Client: How does a nanobody grip a site that mixes greasy side chains with charged residues and exposed backbone? My target is a DUF2288 domain-containing protein.

Target sequence: MTDQQKVPLAQKLNLETAQISWKELEPYFAGGKLICVSSDLDMLIVAEQIVADNAPVMKGWMAEEKVGQVSDEQAMRWSADNTLLWAVVIKPWILVQERSTY

Starting nanobody: DVQLQESGGGSVQAGGSLTLSCTASGLTSRNYFMGWYRQAPGKERELIATIFKTFFAKYKDSVQGRFIITRDNTGDNTKSTVTLQMNRLKPEDTAVYYCNTYNVDTGAQTWGQGTRVTVSS

Co-folded model of the target and the binder:
Amino acid sequence: MTDQQKVPLAQKLNLETAQISWKELEPYFAGGKLICVSSDLDMLIVAEQIVADNAPVMKGWMAEEKVGQVSDEQAMRWSADNTLLWAVVIKPWILVQERSTY
Amino acid sequence: DVQLQESGGGSVQAGGSLTLSCTASGLTSRNYFMGWYRQAPGKERELIATIFKTFFAKYKDSVQGRFIITRDNTGDNTKSTVTLQMNRLKPEDTAVYYCNTYNVDTGAQTWGQGTRVTVSS
Repeated sequence: MTDQQKVPLAQKLNLETAQISWKELEPYFAGGKLICVSSDLDMLIVAEQIVADNAPVMKGWMAEEKVGQVSDEQAMRWSADNTLLWAVVIKPWILVQERSTY
Repeated sequence: DVQLQESGGGSVQAGGSLTLSCTASGLTSRNYFMGWYRQAPGKERELIATIFKTFFAKYKDSVQGRFIITRDNTGDNTKSTVTLQMNRLKPEDTAVYYCNTYNVDTGAQTWGQGTRVTVSS
């Protein structure tokens, strides 16, 4: 019996934010599919700009380093603690964002 | 189906620049990766640059900082042009360069016929 619940985020096309552990996200990091979003931004708003192909807004956020690929250093830190991250799927990407510690 | 028209290429001395262009038509949306692969004689074809939509570009390490990929979707979701600006060219960049499209929704790929680039030392 296949445990399909281990990969629900890969099949979901909903824009709801979910909590996902780094262990579950790591294969997508290895595939270059993770986009880190600064805590200054609302991930759903970022997702909407990606869908809309709003290049001026996206390029602005990338230049400010508020949106970009997850770095190897960041991945190492999250791997050490198996960090829980906010995530939303916009195929082919998964947007991820650090949770507030408070 | 997707059709690709490639242009650019040619011969240049080391340190020079070239621009490749690829126009895709028959696209069904903007949800494509576009980019270039290259194949040197006796080598495997390798991915060198891709761009998703008009803003997410990625590069192979060996061309990072020297090559710039851009994509223009001028008003029509069925056509797109991608451009590769190649600067500070090295003899090691000598290869046939192939434009590629990848449809994110279906997984379908289309390849260009290839454009030869020769860099003399």

Consultant: It has to cover the nonpolar surface while finding partners for any polar groups it buries. Every structure and outcome here is predicted, with no binding measured. Numbering runs sequentially along each chain, without an antibody scheme.

Client: What does Val104 to Trp do in the binder's CDR3 loop?

Consultant: Predicted affinity decreases sharply. Valine rests against the target's Lys91 and Pro92, whereas the variant has no reliable placement. The indole may be too bulky there.

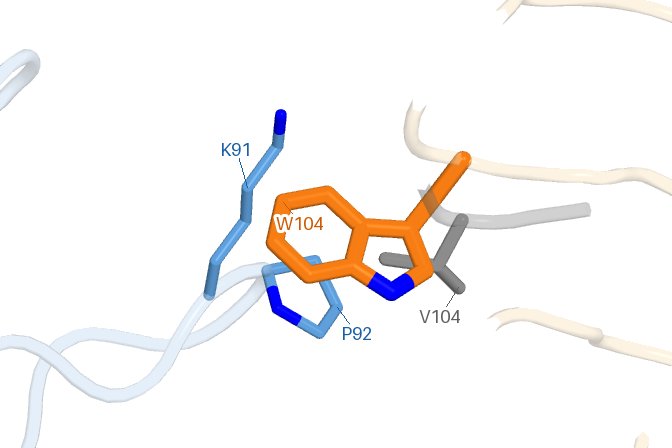
Val104 to Trp, overlaid on the earlier pose, with the old side chain gray, the new one orange and target Lys91 and Pro92 blue. Each close-up shows one of several predicted models, with close polar atoms joined by dashes; the text follows the consensus of the predictions, so the two can differ.

Client: And Phe33 to Lys, in CDR1?

Consultant: Computed binding goes far down. The phenyl ring lies against the target's Pro92 and Trp93, and with lysine the docking becomes uncertain. A flexible, charged chain is probably a poor cover for those rings.

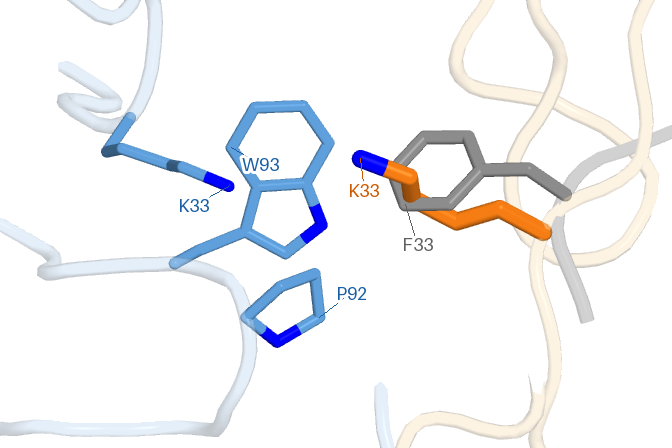
Phe33 to Lys, with the target's own Lys33, Pro92 and Trp93.

Client: What about Ala57 to Thr, in CDR2?

Consultant: The modelled interaction gets stronger, so Thr57 enters the parent sequence, on which subsequent variants are built. Neither residue touches the target consistently, so the contacts do not explain the gain.

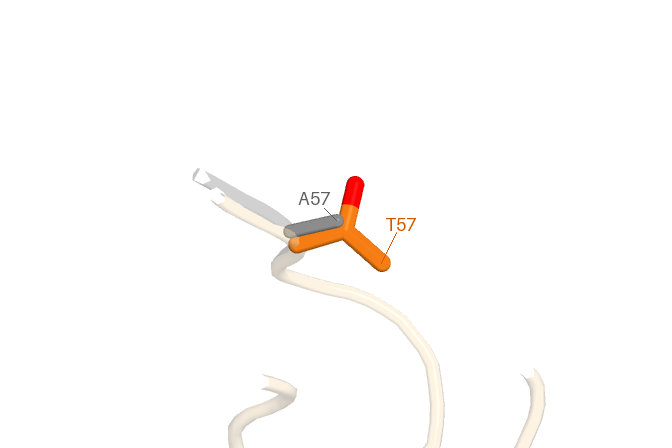
Ala57 to Thr, with no target residue near enough to draw.

Client: How does Phe33 to Leu fare?

Consultant: It brings a large decrease in predicted affinity. Leucine fails to hold Pro92 and Trp93, and the binder's Lys53 loses its hydrogen bond to the backbone of target Ile50. Hydrophobicity alone seems insufficient without the ring's reach and flat face.

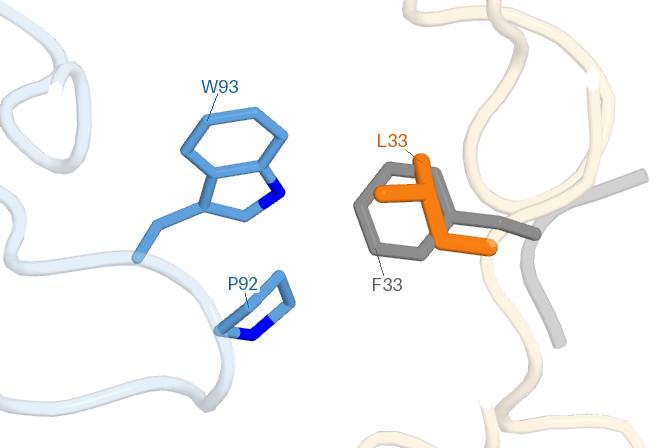
Phe33 to Leu, beside target Pro92 and Trp93.

Client: What happens with Phe55 to Tyr, in CDR2?

Consultant: The modelled interaction gets much weaker. Phenylalanine nestles among the target's Ile50, Asp53, Ala55, Met58 and Lys59, while the variant finds no convincing pose. Burying a hydroxyl in this largely helical, fairly greasy patch may be costly.

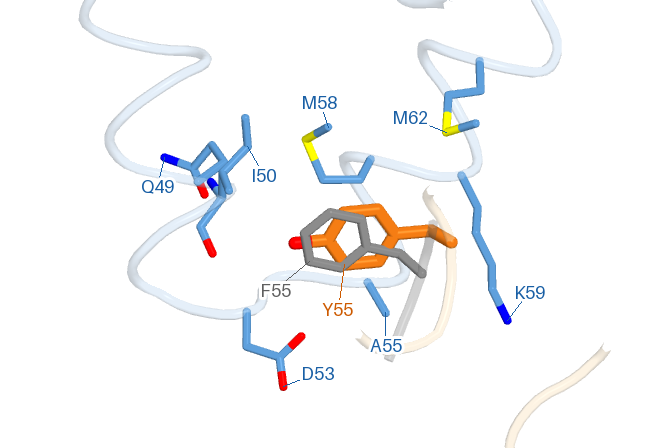
Phe55 to Tyr, among target residues including Ile50, Asp53, Ala55, Met58 and Lys59.

Client: And its neighbour, Thr54 to Asn?

Consultant: Computed binding goes down. Threonine lies against target Asp53 and hydrogen bonds to it through both side chain and backbone. Asparagine instead touches target Ala55 and makes a backbone hydrogen bond to Lys59, apparently a poor exchange for the hold on the aspartate.

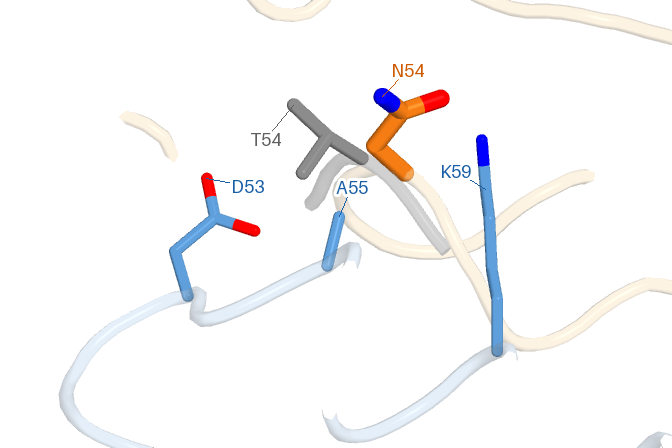
Thr54 to Asn, with target Asp53, Ala55 and Lys59.

Client: What does Phe33 to Tyr give?

Consultant: Predicted affinity decreases steeply. Tyrosine keeps target Pro92 but loses Trp93, and the bond from binder Lys53 to target Ile50 disappears. Accommodating the hydroxyl may shift the ring.

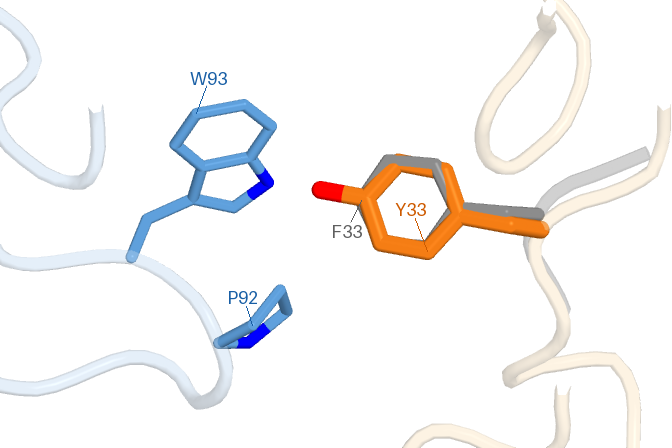
Phe33 to Tyr, next to target Pro92 and Trp93.

Client: How about Lys53 to Arg, in CDR2?

Consultant: This mutation sends computed binding far down. Lysine donates hydrogen bonds to the backbone of target Ile50 and Val51 and leans on Asp53; with arginine, no dependable arrangement emerges. The charge is unchanged, so those carbonyls may suit a compact ammonium better than a broad guanidinium.

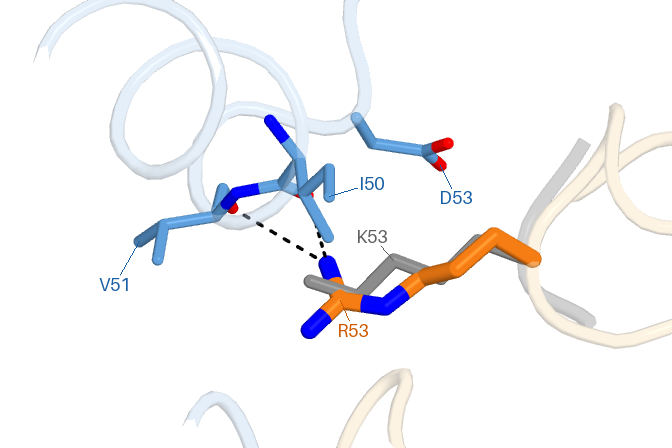
Lys53 to Arg, with target Ile50, Val51 and Asp53.

Client: And Lys53 to Gly?

Consultant: The modelled interaction gets weaker. Glycine only grazes target Asp53 and has no side chain to reach the carbonyls, which probably accounts for the loss.

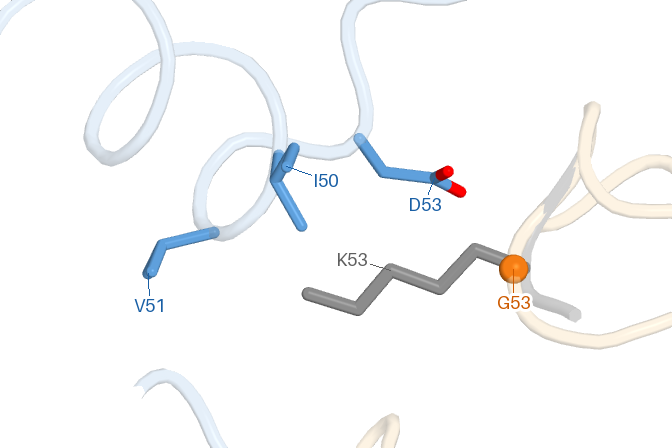
Lys53 to Gly, near target Ile50, Val51 and Asp53.

Client: What follows from Phe55 to Val?

Consultant: Predicted affinity decreases greatly, and the variant cannot be placed with confidence. Valine is probably too short to span the patch around target Ile50 and Met58. Taken with tyrosine, this suggests that both size and a nonpolar tip matter.

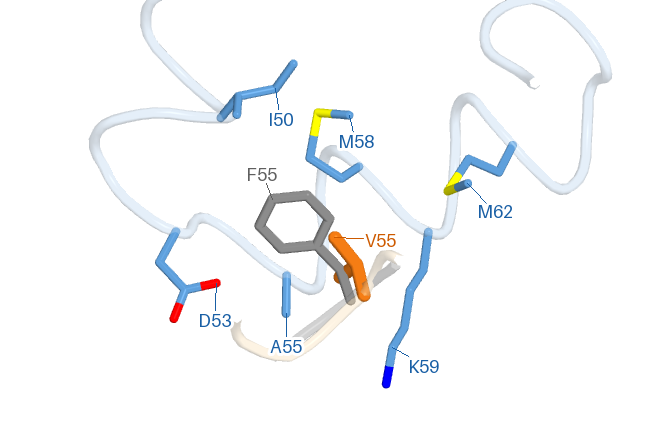
Phe55 to Val, amid target Ile50, Asp53, Ala55, Met58, Lys59 and Met62.

Client: What about Lys53 to Leu?

Consultant: Computed binding goes down heavily. Leucine touches target Ile50 and Asp53 but cannot donate lysine's hydrogen bonds, and a new bond from binder Arg30 to the backbone of target Val51 does not compensate. Covering carbonyls with hydrocarbon may cost more than leaving room for water, as glycine would.

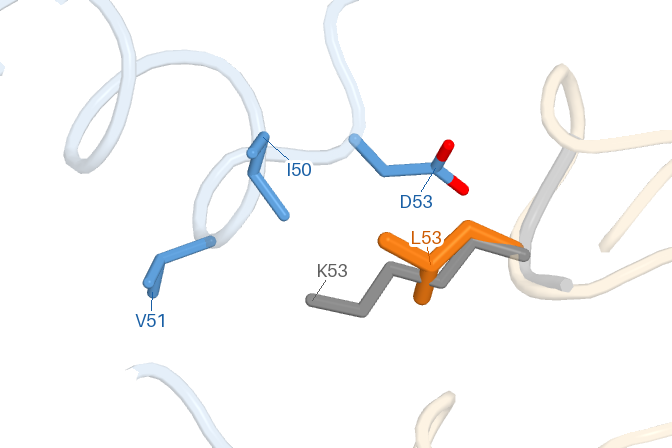
Lys53 to Leu, alongside target Ile50, Val51 and Asp53.

Client: And Asp105 to Arg, in CDR3?

Consultant: The modelled interaction becomes far weaker. Aspartate only brushes target Lys91, yet the variant has no trustworthy pose. Repulsion between arginine and that lysine is plausible, though so slight a contact settles little.

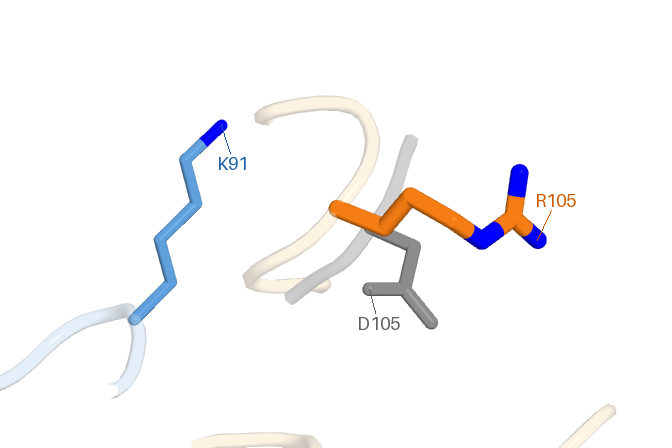
Asp105 to Arg, near target Lys91.

Client: How does Phe52 to Tyr fare, in CDR2?

Consultant: Predicted affinity increases, and Tyr52 joins Thr57 in the parent sequence. The ring still sits against target Pro92 and Trp93, while binder Asn31 gains a hydrogen bond to the backbone of target Lys91. The hydroxyl may help indirectly, by adjusting how the loops settle.

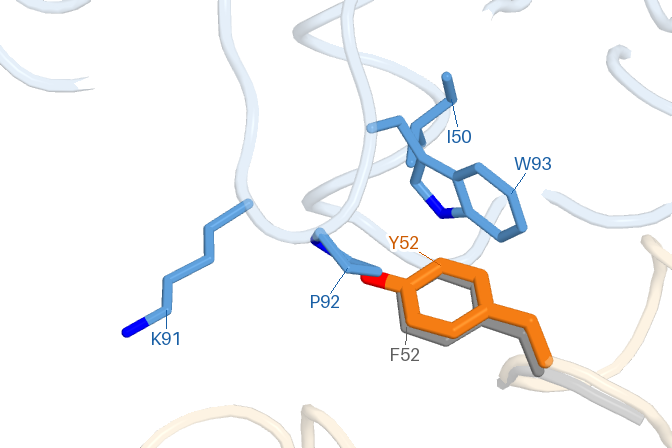
Phe52 to Tyr, with target Ile50, Lys91, Pro92 and Trp93.

Client: What does Asn31 to Met do, in CDR1?

Consultant: Computed binding goes down. Methionine touches target Lys91 but gives up the backbone hydrogen bond, and binder Lys53 loses its bond to Ile50. Binder Asp105 gains a salt bridge with Lys91, which apparently cannot repay those losses.

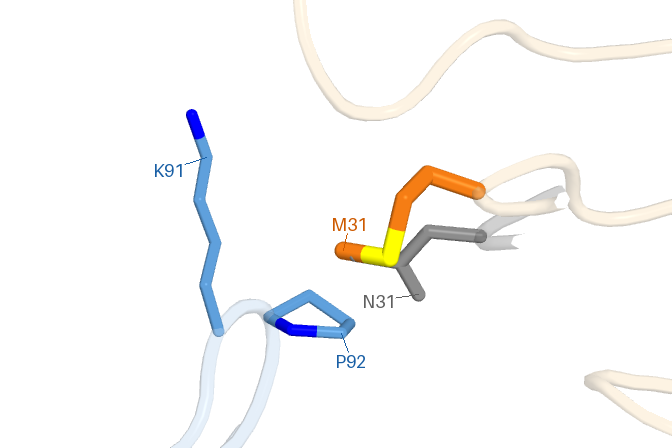
Asn31 to Met, beside target Lys91 and Pro92.

Client: And Thr54 to Arg?

Consultant: The modelled interaction gets stronger, and the parent sequence takes on Arg54. Its backbone still hydrogen bonds to target Asp53, while its side chain forms a salt bridge with that residue, bonds to its backbone and touches Ala55. Pairing with the acid probably outweighs the contact lost between binder Phe55 and target Lys59.

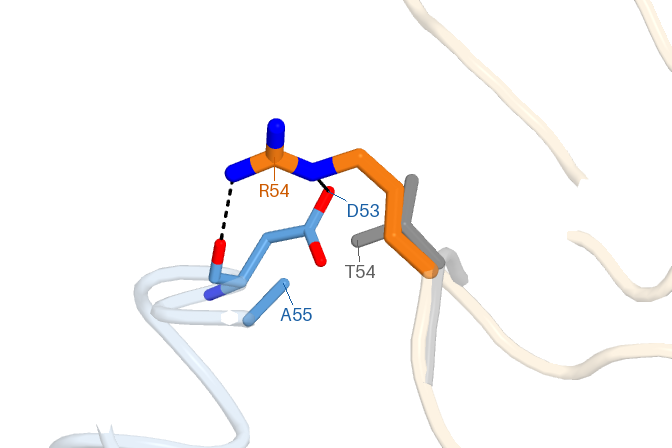
Thr54 to Arg, with target Asp53 and Ala55.

Client: What happens with Val104 to Phe?

Consultant: Predicted affinity decreases. Phenylalanine keeps target Pro92 and trades packing against Lys91 for a backbone hydrogen bond, but binder Phe33 loses Pro92. The larger residue may crowd this corner, consistent with the tryptophan variant.

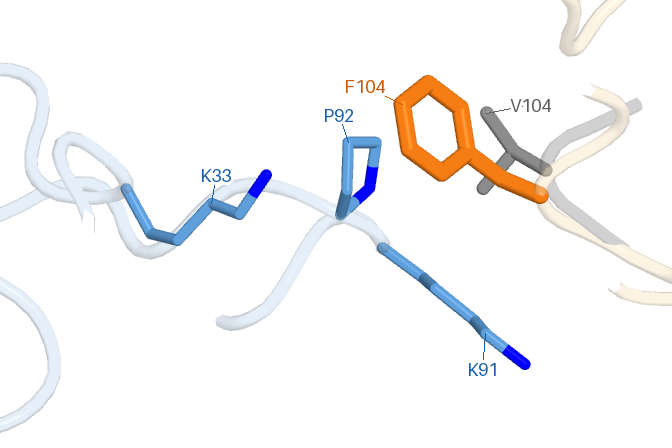
Val104 to Phe, with target Lys33, Lys91 and Pro92.

Client: How about Asp105 to Glu?

Consultant: Computed binding is essentially unchanged, and the parent sequence keeps aspartate. Either acid merely skims target Lys91, so extra length seems to offer nothing.

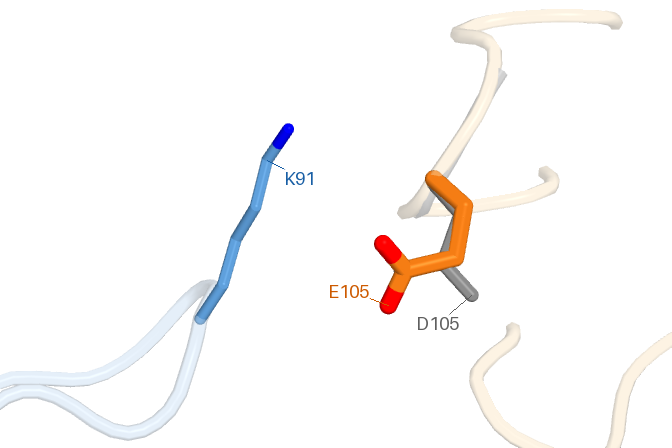
Asp105 to Glu, beside target Lys91.

Client: And Phe33 to Trp?

Consultant: This mutation makes the modelled interaction weaker. The indole keeps target Trp93 but loses Pro92, and binder Asn31 no longer bonds to Lys91. Of the residues tried here, only phenylalanine is seen to engage both target rings.

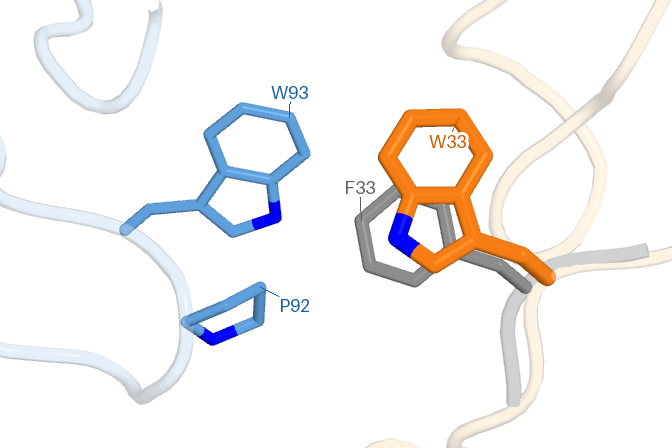
Phe33 to Trp, with target Pro92 and Trp93.

Client: What does Phe56 to Trp do, in CDR2?

Consultant: Predicted affinity decreases. Both residues contact target Ile35, Ile50 and Met58, but tryptophan exchanges Met62 and Trp93 for Val67. Next door, binder Phe55 regains Lys59 and loses Asp53, suggesting that the larger ring displaces the loop.

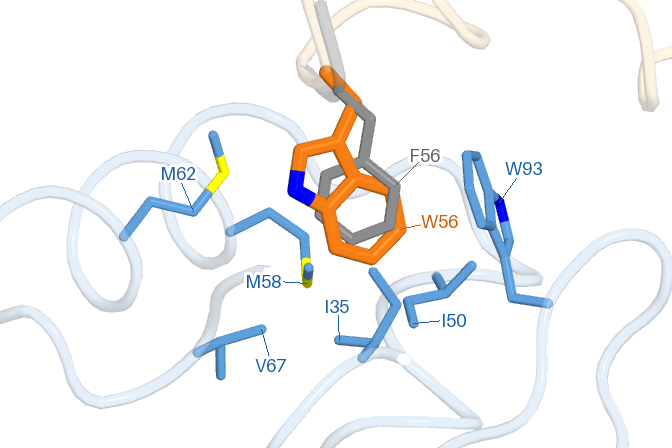
Phe56 to Trp, among target Ile35, Ile50, Met58, Met62, Val67 and Trp93.

Client: Which design comes out best overall?

Consultant: The one combining Ala57 to Thr, Phe52 to Tyr and Thr54 to Arg. Its computed binding is far above that of the starting nanobody, and its interface is predicted with confidence.

Final sequence: DVQLQESGGGSVQAGGSLTLSCTASGLTSRNYFMGWYRQAPGKERELIATIYKRFFTKYKDSVQGRFIITRDNTGDNTKSTVTLQMNRLKPEDTAVYYCNTYNVDTGAQTWGQGTRVTVSS

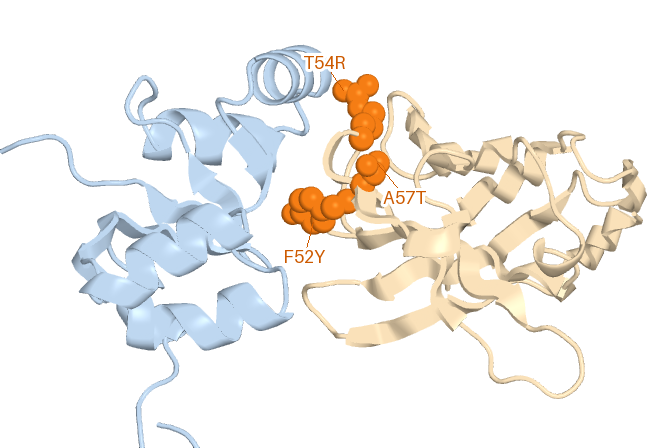
The final complex, with the target pale blue, the binder pale orange and the mutated side chains as orange spheres.

Client: So what does this target want from a binder?

Consultant: The predictions favor closely fitted aromatic rings, mostly from CDR2. The binder's Phe55 and Phe56 cover the patch around target Ile50 and Met58, while its Phe33 and Tyr52 cover Pro92 and Trp93. Around these, they favor specific polar partners on the binder: Lys53 and Asn31 for backbone carbonyls, and Arg54, supported by framework Asn73, for target Asp53. Threonine is preferred to alanine at binder position 57, for no evident contact reason.

They also favor a small valine at binder position 104 and accept either acid at 105, but disfavor arginine there. The other things to avoid are bulkier residues at 56 and 104, and replacing Phe33, Lys53 or Phe55, where even close chemical relatives lower predicted affinity.